# A nanobody against the UPF0301 protein KDC79_15950

The surface this nanobody covers on KDC79_15950, a UPF0301 protein from Cytophagales, is a patch of strands and loops where acidic side chains lie beside hydrophobic ones. All structures and binding changes described here are computed predictions, not experimental observations.

Target: MDNLFFNYKNENIPEKGCLLVSEPHLPDYNFERSVILLCEHSDEGSFGFVLNKMAEMSLSGIMSNAKGLDFPVGVGGPVERNTLHFLHRNNKDLEMSTPITDTIFWGGDYEQVTDRLRFGDAAEEDFLFFVGYSGWSSGQLEEEIANNSWIVFPKATEQLVFNTRKNILWKEVLNKMGGRFSVYANYPSDPRLN

Starting nanobody: QVQLVESGGGLVQAGDSLRLSCAASGRTFSNYAMGWFRQALGKEREFVAVISSSGRRTYYTDSVKGRFTISRDNAKNTVYLQMNSLKPEDTAVYYCARVGNMIQRLGELGFFVNYWGQGTQVTVSS

Predicted complex (target, then binder):
């Protein structure tokens, strides 16, 4: 009976454009206190990017054709860390781009992006770059949600994705959900330290 | 609901040309990028050519640049691969694909594929 507080039911279902918020004590190093934008969710599986974990190198340090583009790069997840991805806003006409929400887009023609950034036709703050991604096989994400590994925030906003500091994002999403989730936002990062 | 049907494969000699066609079913062909991929016996399927939904961007694997041309006719829901100066190394099953998104790999280009066709055999004899 004493653990009923931790056995919450996640009423929100995962959909493209939602945020996945790790439970306070998730033991997986790759996802501890993480917020993931879900970019695809289907019967074949799911895919997304961790928004609040950073790589040590900038874009120009990772890509030889990005000289002068010293933009921060996140670690989107453990899968295929030799791949570069990006999210964007205000650039919906990029070729090869996929809408995630009405205003948030995934991917596009990388040469178009670097050209726009170099020539001032696009703003740095309208892009988030990642190496690697987070992936789930068919049914896996549903199982992890059923096991309370992830809390579903039903619709990402531009503010949460682009304008919220990485070090507060996890707490900020939980606080926006309110209720018992605001309590989870104040849990210590190491449960042994209380 | 999307069906992709390739045609135009066959047996040819080195140096010959072939034109592959892919007819797509569905109402929104013009909204999606399309591509050709190939799989030689005992090898993994590889990207050959991709064309954006608008037709304004095309992408080719290095081994076919200058020899192959991808094009599309949105009125006919059809994508084409013109294959010139064929080499024995081009022997493979060629698959039409509806392409979702572009992936920038460190050193190479990749693509997510939403739907595959059944494939058409191209055999280039020396």

Numbering is sequential along each chain, without antibody conventions. At the start, the binder's CDR2 faces target E95, M96 and D109, while CDR3 reaches target W106 and the stretch from E80 to L84. Each variant is compared with the parent sequence, the best so far, and replaces it only by improving on it.

## 1. R57F, Y59H and F112W

It is through R57F, Y59H and F112W that the binder is modified, and its predicted affinity falls. Binder position 57 loses its salt bridge to target D109, and position 59 its hydrogen bond to the same residue. The new tryptophan packs against target F47, W106 and Y133, but apparently cannot compensate.

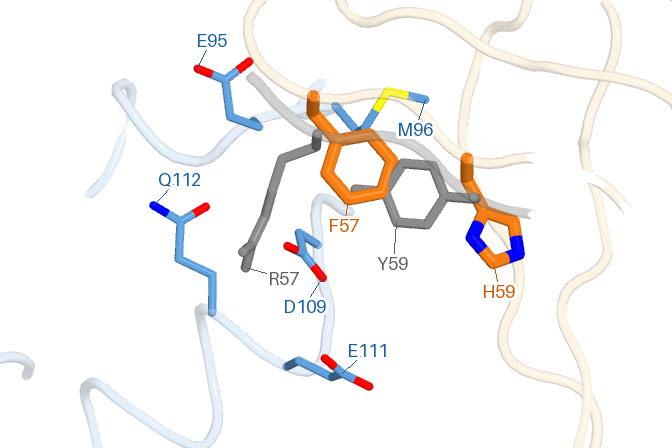
R57F and Y59H near target E95, M96 and D109, with old side chains gray, new ones orange and target residues blue. These views use one predicted model apiece and draw its polar contacts as dashes; the description keeps to bonds found in a majority of the models.

## 2. N101G

Under N101G, predicted affinity goes up. The asparagine packed against target W106 and hydrogen-bonded to its backbone, whereas glycine only grazes it. Binder G100 gains a backbone hydrogen bond to target T98, so the loop may settle more comfortably. This becomes the parent sequence.

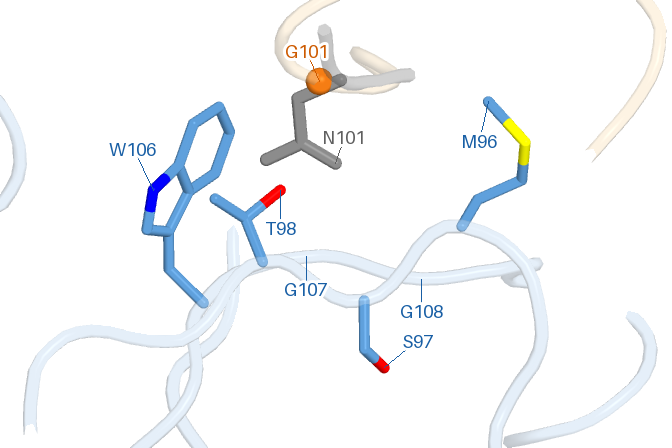
N101G near target T98 and W106.

## 3. S54D, F111Y and F112L

The S54D, F111Y, F112L variant shows much poorer predicted binding, with no reliable placement on the target. In the parent, binder S54 hydrogen-bonds to target E95, and the phenylalanines cover target M96, F47 and W106. Aspartate could be repelled by E95, though the three effects cannot be separated.

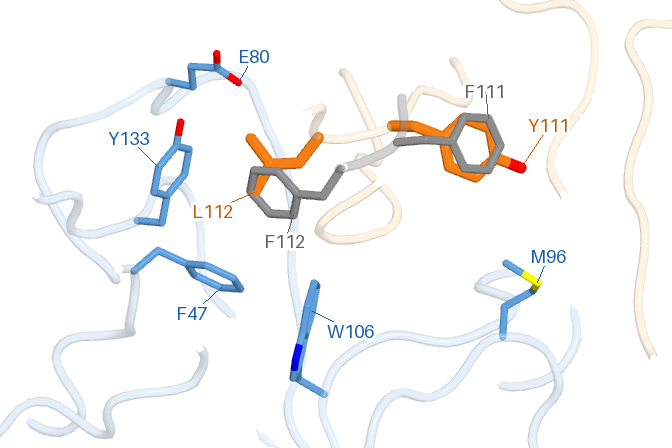
F111Y and F112L near target F47, M96 and W106.

## 4. R57D

With R57D as the binder's only change, predicted affinity falls sharply. The salt bridge to target D109 gives way to a carboxylate close to both D109 and E95. Despite a new hydrogen bond to target Q112, the charge reversal probably explains the loss.

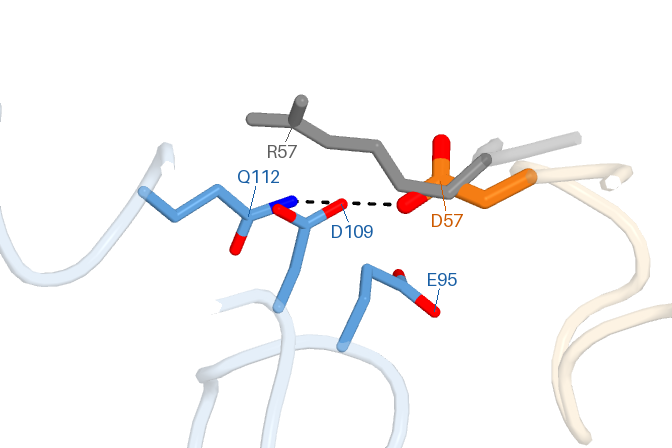
R57D near target E95, D109 and Q112.

## 5. R57N, Q104W and F112L

Under R57N, Q104W and F112L, computed affinity drops steeply. Binder W104 keeps the glutamine's contacts with target M63, L84 and Y110. However, binder N57 loses the salt bridge to target D109, and binder L112 leaves target F47 and hardly reaches W106. Either loss could contribute.

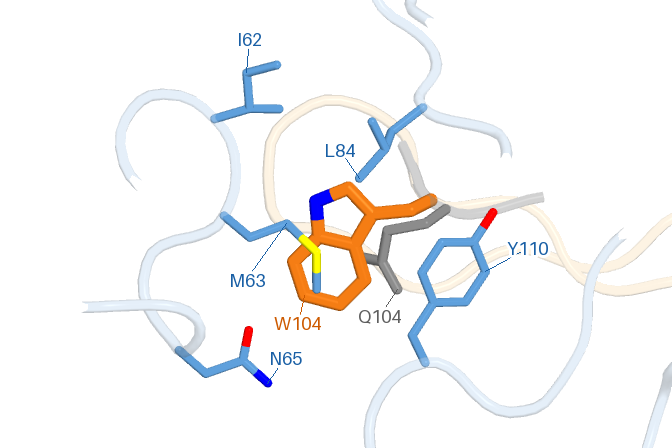
Q104W near target M63, L84 and Y110.

## 6. S54E, R57Y and I103H

The S54E, R57Y, I103H variant is predicted to bind far more weakly and yields no trustworthy complex. It puts an acid where serine bonded to target E95, removes the arginine paired with target D109, and alters the packing partner of target T83 and H85. Charge mismatch is a plausible cause.

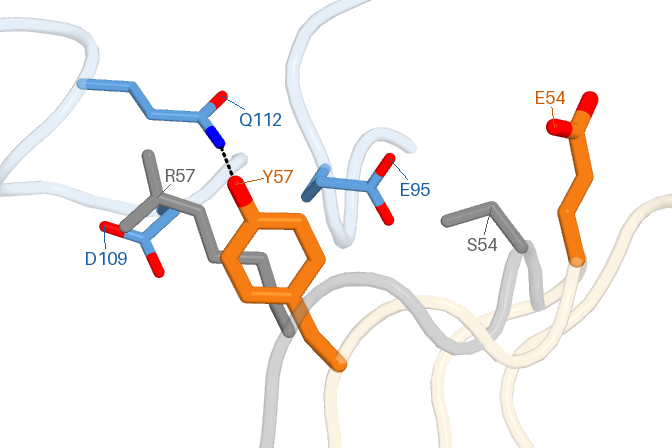
S54E and R57Y near target E95 and D109.

## 7. S52D, G100R and L106V

Here the binder takes S52D, G100R and L106V, and its predicted affinity falls far. No convincing binding geometry emerges. Aspartate replaces another hydrogen-bond partner of target E95, but the replacements near target T98 and N82 could matter too.

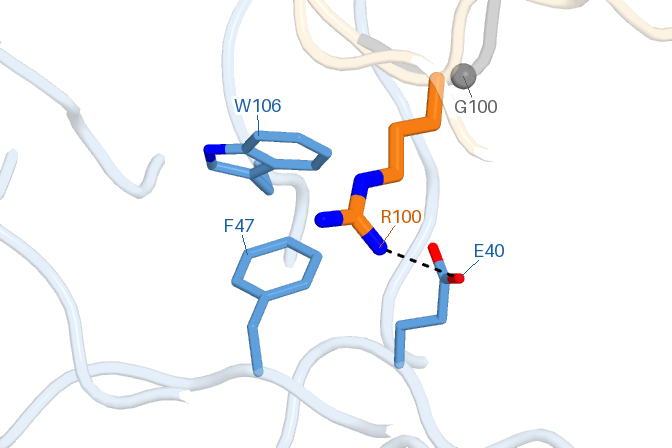
G100R near target E40, F47 and W106.

## 8. G100L and I103T

Under G100L and I103T, modelled affinity rises. Binder L100 keeps the backbone bond to target T98 and adds packing against E40 and W106. Binder T103 still touches target T83 and H85, and now hydrogen-bonds to the L84 backbone. Either may help, and both enter the parent sequence.

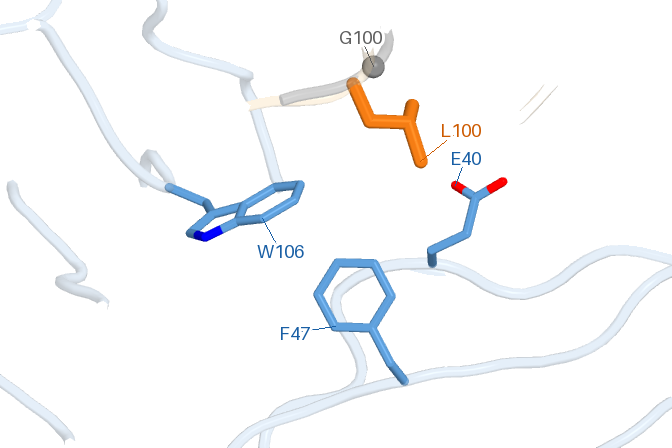
G100L near target E40, F47 and W106.

## 9. M102R

The M102R variant shows much weaker predicted binding. Arginine forms salt bridges with target D109 and E111 but gives up the methionine's packing on M96 and Y110. Binder R57 also loses contacts with those two acids. The arginines may compete, and the new charge seems a poor exchange for hydrophobic packing.

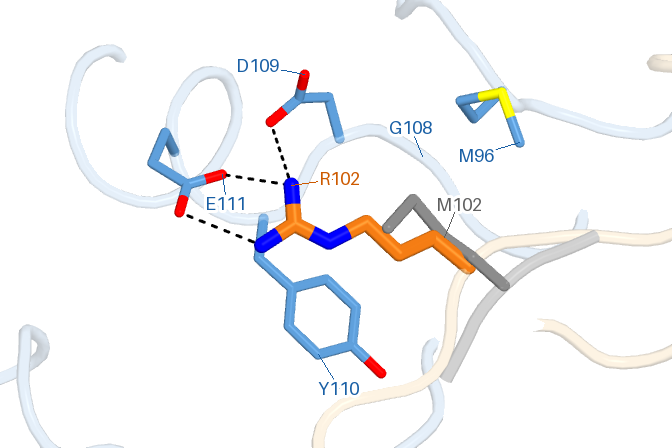
M102R near target M96, D109, Y110 and E111.

## 10. G101T

It is through G101T that the binder changes next, and its predicted affinity rises. Where glycine only brushed the surface, threonine hydrogen-bonds to the backbone of target M96 and G108 and packs on W106. Its short, hydroxyl-bearing side chain seems well matched to this space. It joins the parent sequence.

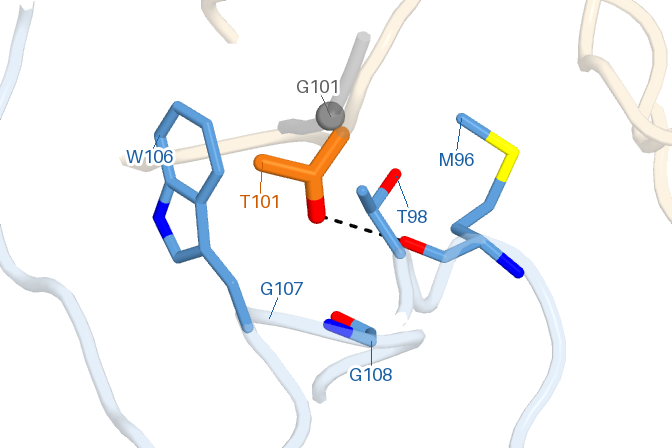
G101T near target M96, W106 and G108.

## 11. Q104L, L106N and N114D

Under Q104L, L106N and N114D, predicted affinity goes down sharply, and the binder finds no dependable position. In the parent, binder Q104 contacts target L84 and Y110, binder L106 has no steady partner, and binder N114 hydrogen-bonds to target E40. An aspartate facing that glutamate is a possible culprit.

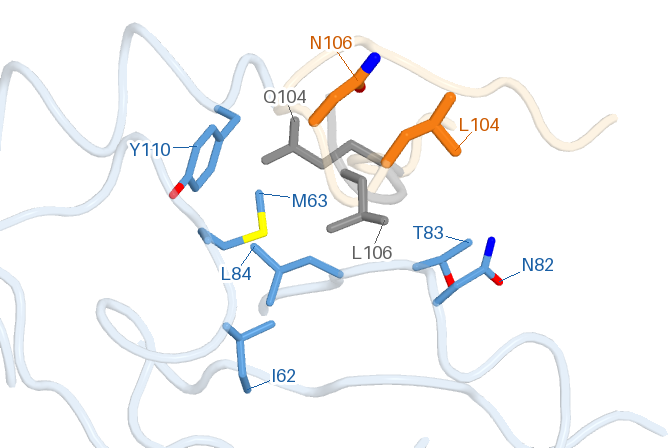
Q104L and L106N near target M63, N82, L84 and Y110.

## 12. T101N

The T101N variant shows poorer predicted binding. The restored asparagine bonds to target T98 and the W106 backbone, but loses threonine's bonds to M96 and G108. Having now trailed both glycine and threonine, it probably fits this space awkwardly despite its hydrogen bonds.

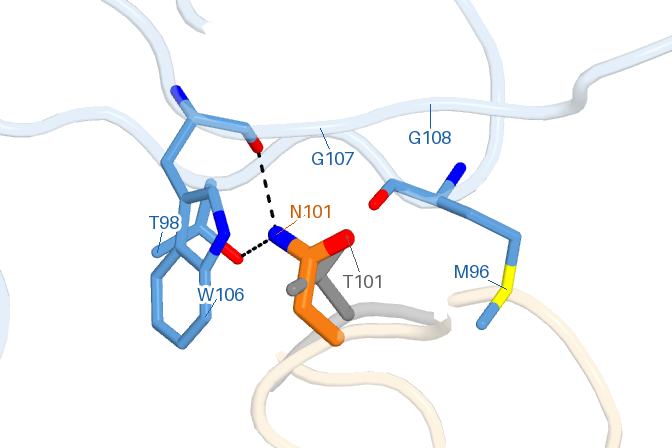
T101N near target M96, T98, W106 and G108.

## 13. L106N

With the binder modified by L106N, predicted affinity holds steady. The leucine has no lasting contact in this parent, and asparagine only skims target N82, so little seems to be lost or gained. The parent sequence stays.

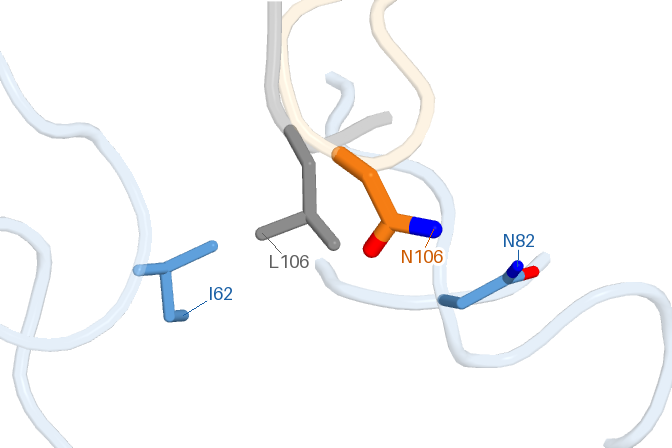
L106N near target I62 and N82.

## 14. L100K and T103L

Under L100K and T103L, computed affinity goes down a long way. Binder K100 keeps the leucine's contacts and adds a salt bridge to target E40. Binder L103 packs on target T83 and H85 but cannot make threonine's hydrogen bonds to L84 and H85. Those lost bonds, or the cost of burying a lysine, may outweigh the new ion pair.

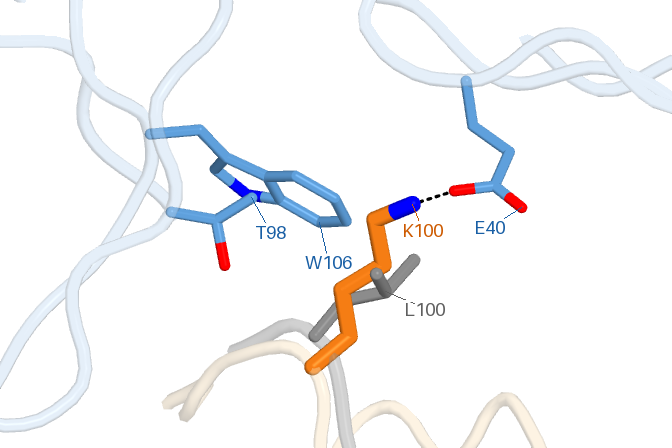
L100K near target E40, T98 and W106.

## 15. G107D

The G107D variant shows essentially unchanged predicted binding. Aspartate adds a hydrogen bond to target S64, where glycine had no stable contact. That bond apparently earns little alone, and the parent sequence stays.

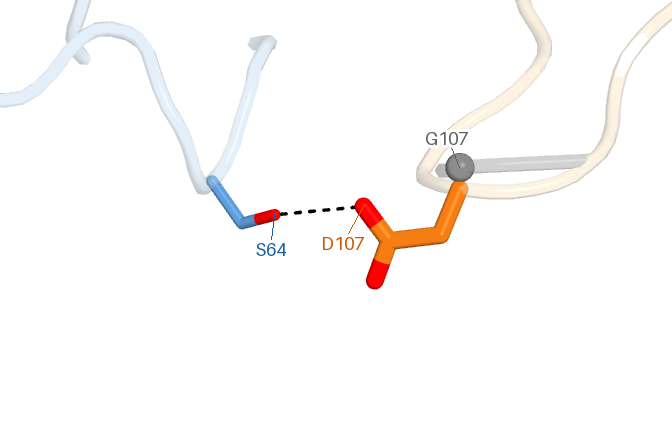
G107D near target S64.

## 16. Q104L, L106N and G107D

The binder now takes Q104L, L106N and G107D together, and its predicted affinity rises. Binder L104 keeps the backbone bond to target L84 and extends its packing from Y110 to M63 and L84. Binder N106 pairs backbones with target N82, and binder D107 bonds to both the side chain and backbone of target S64. All three enter the parent sequence.

L106N and G107D were each neutral alone, so the gain may come from the leucine or from cooperation. Variant 11 shared two of these replacements, which strengthens the suspicion against N114D without proving it.

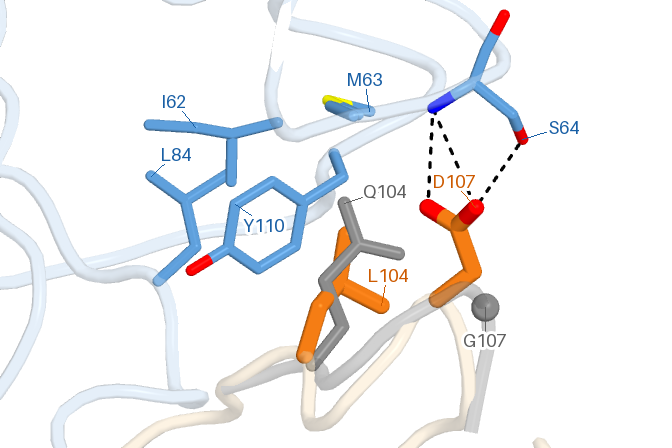
Q104L and G107D near target M63, S64, L84 and Y110.

## 17. L100V, L104F and N106Y

Under L100V, L104F and N106Y, predicted affinity falls steeply. The shorter binder V100 no longer reaches target E40, F104 loses packing on target L84, and Y106 loses the backbone bond to target N82. The aromatic rings may be too bulky here, though no replacement is isolated.

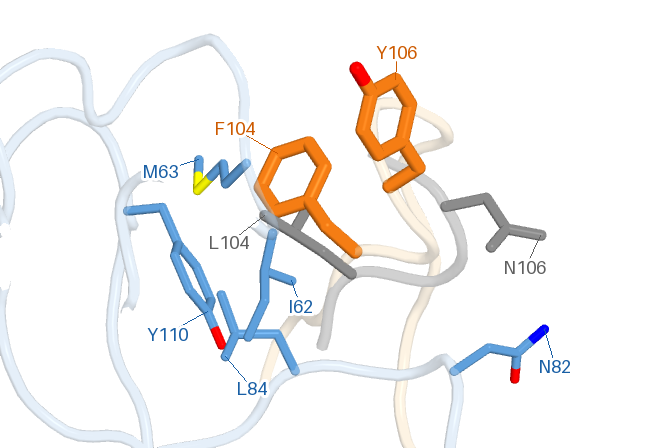
L104F and N106Y near target M63, N82, L84 and Y110.

## The resulting design

Variant 16 is the best overall, with a confidently modelled interface and far better predicted binding than the start. Its replacements all lie in CDR3: G100L, N101T, I103T, Q104L, L106N and G107D.

Final nanobody: QVQLVESGGGLVQAGDSLRLSCAASGRTFSNYAMGWFRQALGKEREFVAVISSSGRRTYYTDSVKGRFTISRDNAKNTVYLQMNSLKPEDTAVYYCARVLTMTLRNDELGFFVNYWGQGTQVTVSS

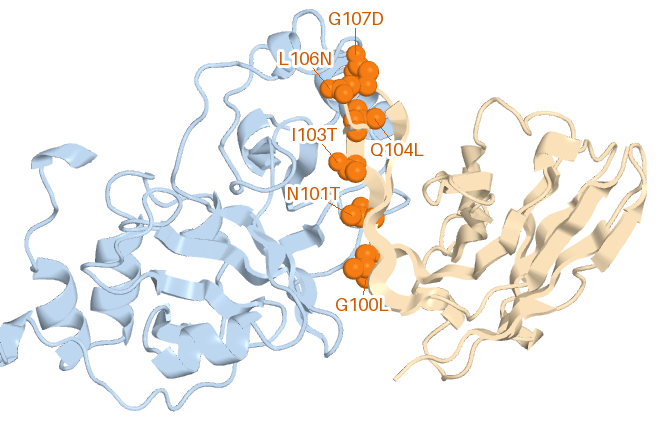
The final complex, with the target pale blue, the binder pale orange and side chains that differ from the start as orange spheres.

## What this target wants

In CDR2, the predictions favor hydrogen-bond donors and positive charge: binder S52, S54 and R56 against target E95, and binder R57 and Y59 against target D109.

In CDR3, they favor leucine at 100 against target E40 and W106, methionine at 102 between target M96 and Y110, and leucine at 104 among target M63, L84 and Y110. Threonines at 101 and 103 supply short hydrogen bonds to the target backbone. Binder R105 pairs with target E80, N106 and D107 hold target N82 and S64, and the phenylalanines at 111 and 112 cover target M96, F47 and W106. The evidence is cleanest at binder positions 57, 101 and 102, where single replacements changed the outcome.

The predictions argue against acids facing target E95, D109 or E40, and against trading hydrophobic packing for an extra salt bridge. Large aromatics at binder 104 and 106 also look unpromising, though they were only tried alongside other replacements.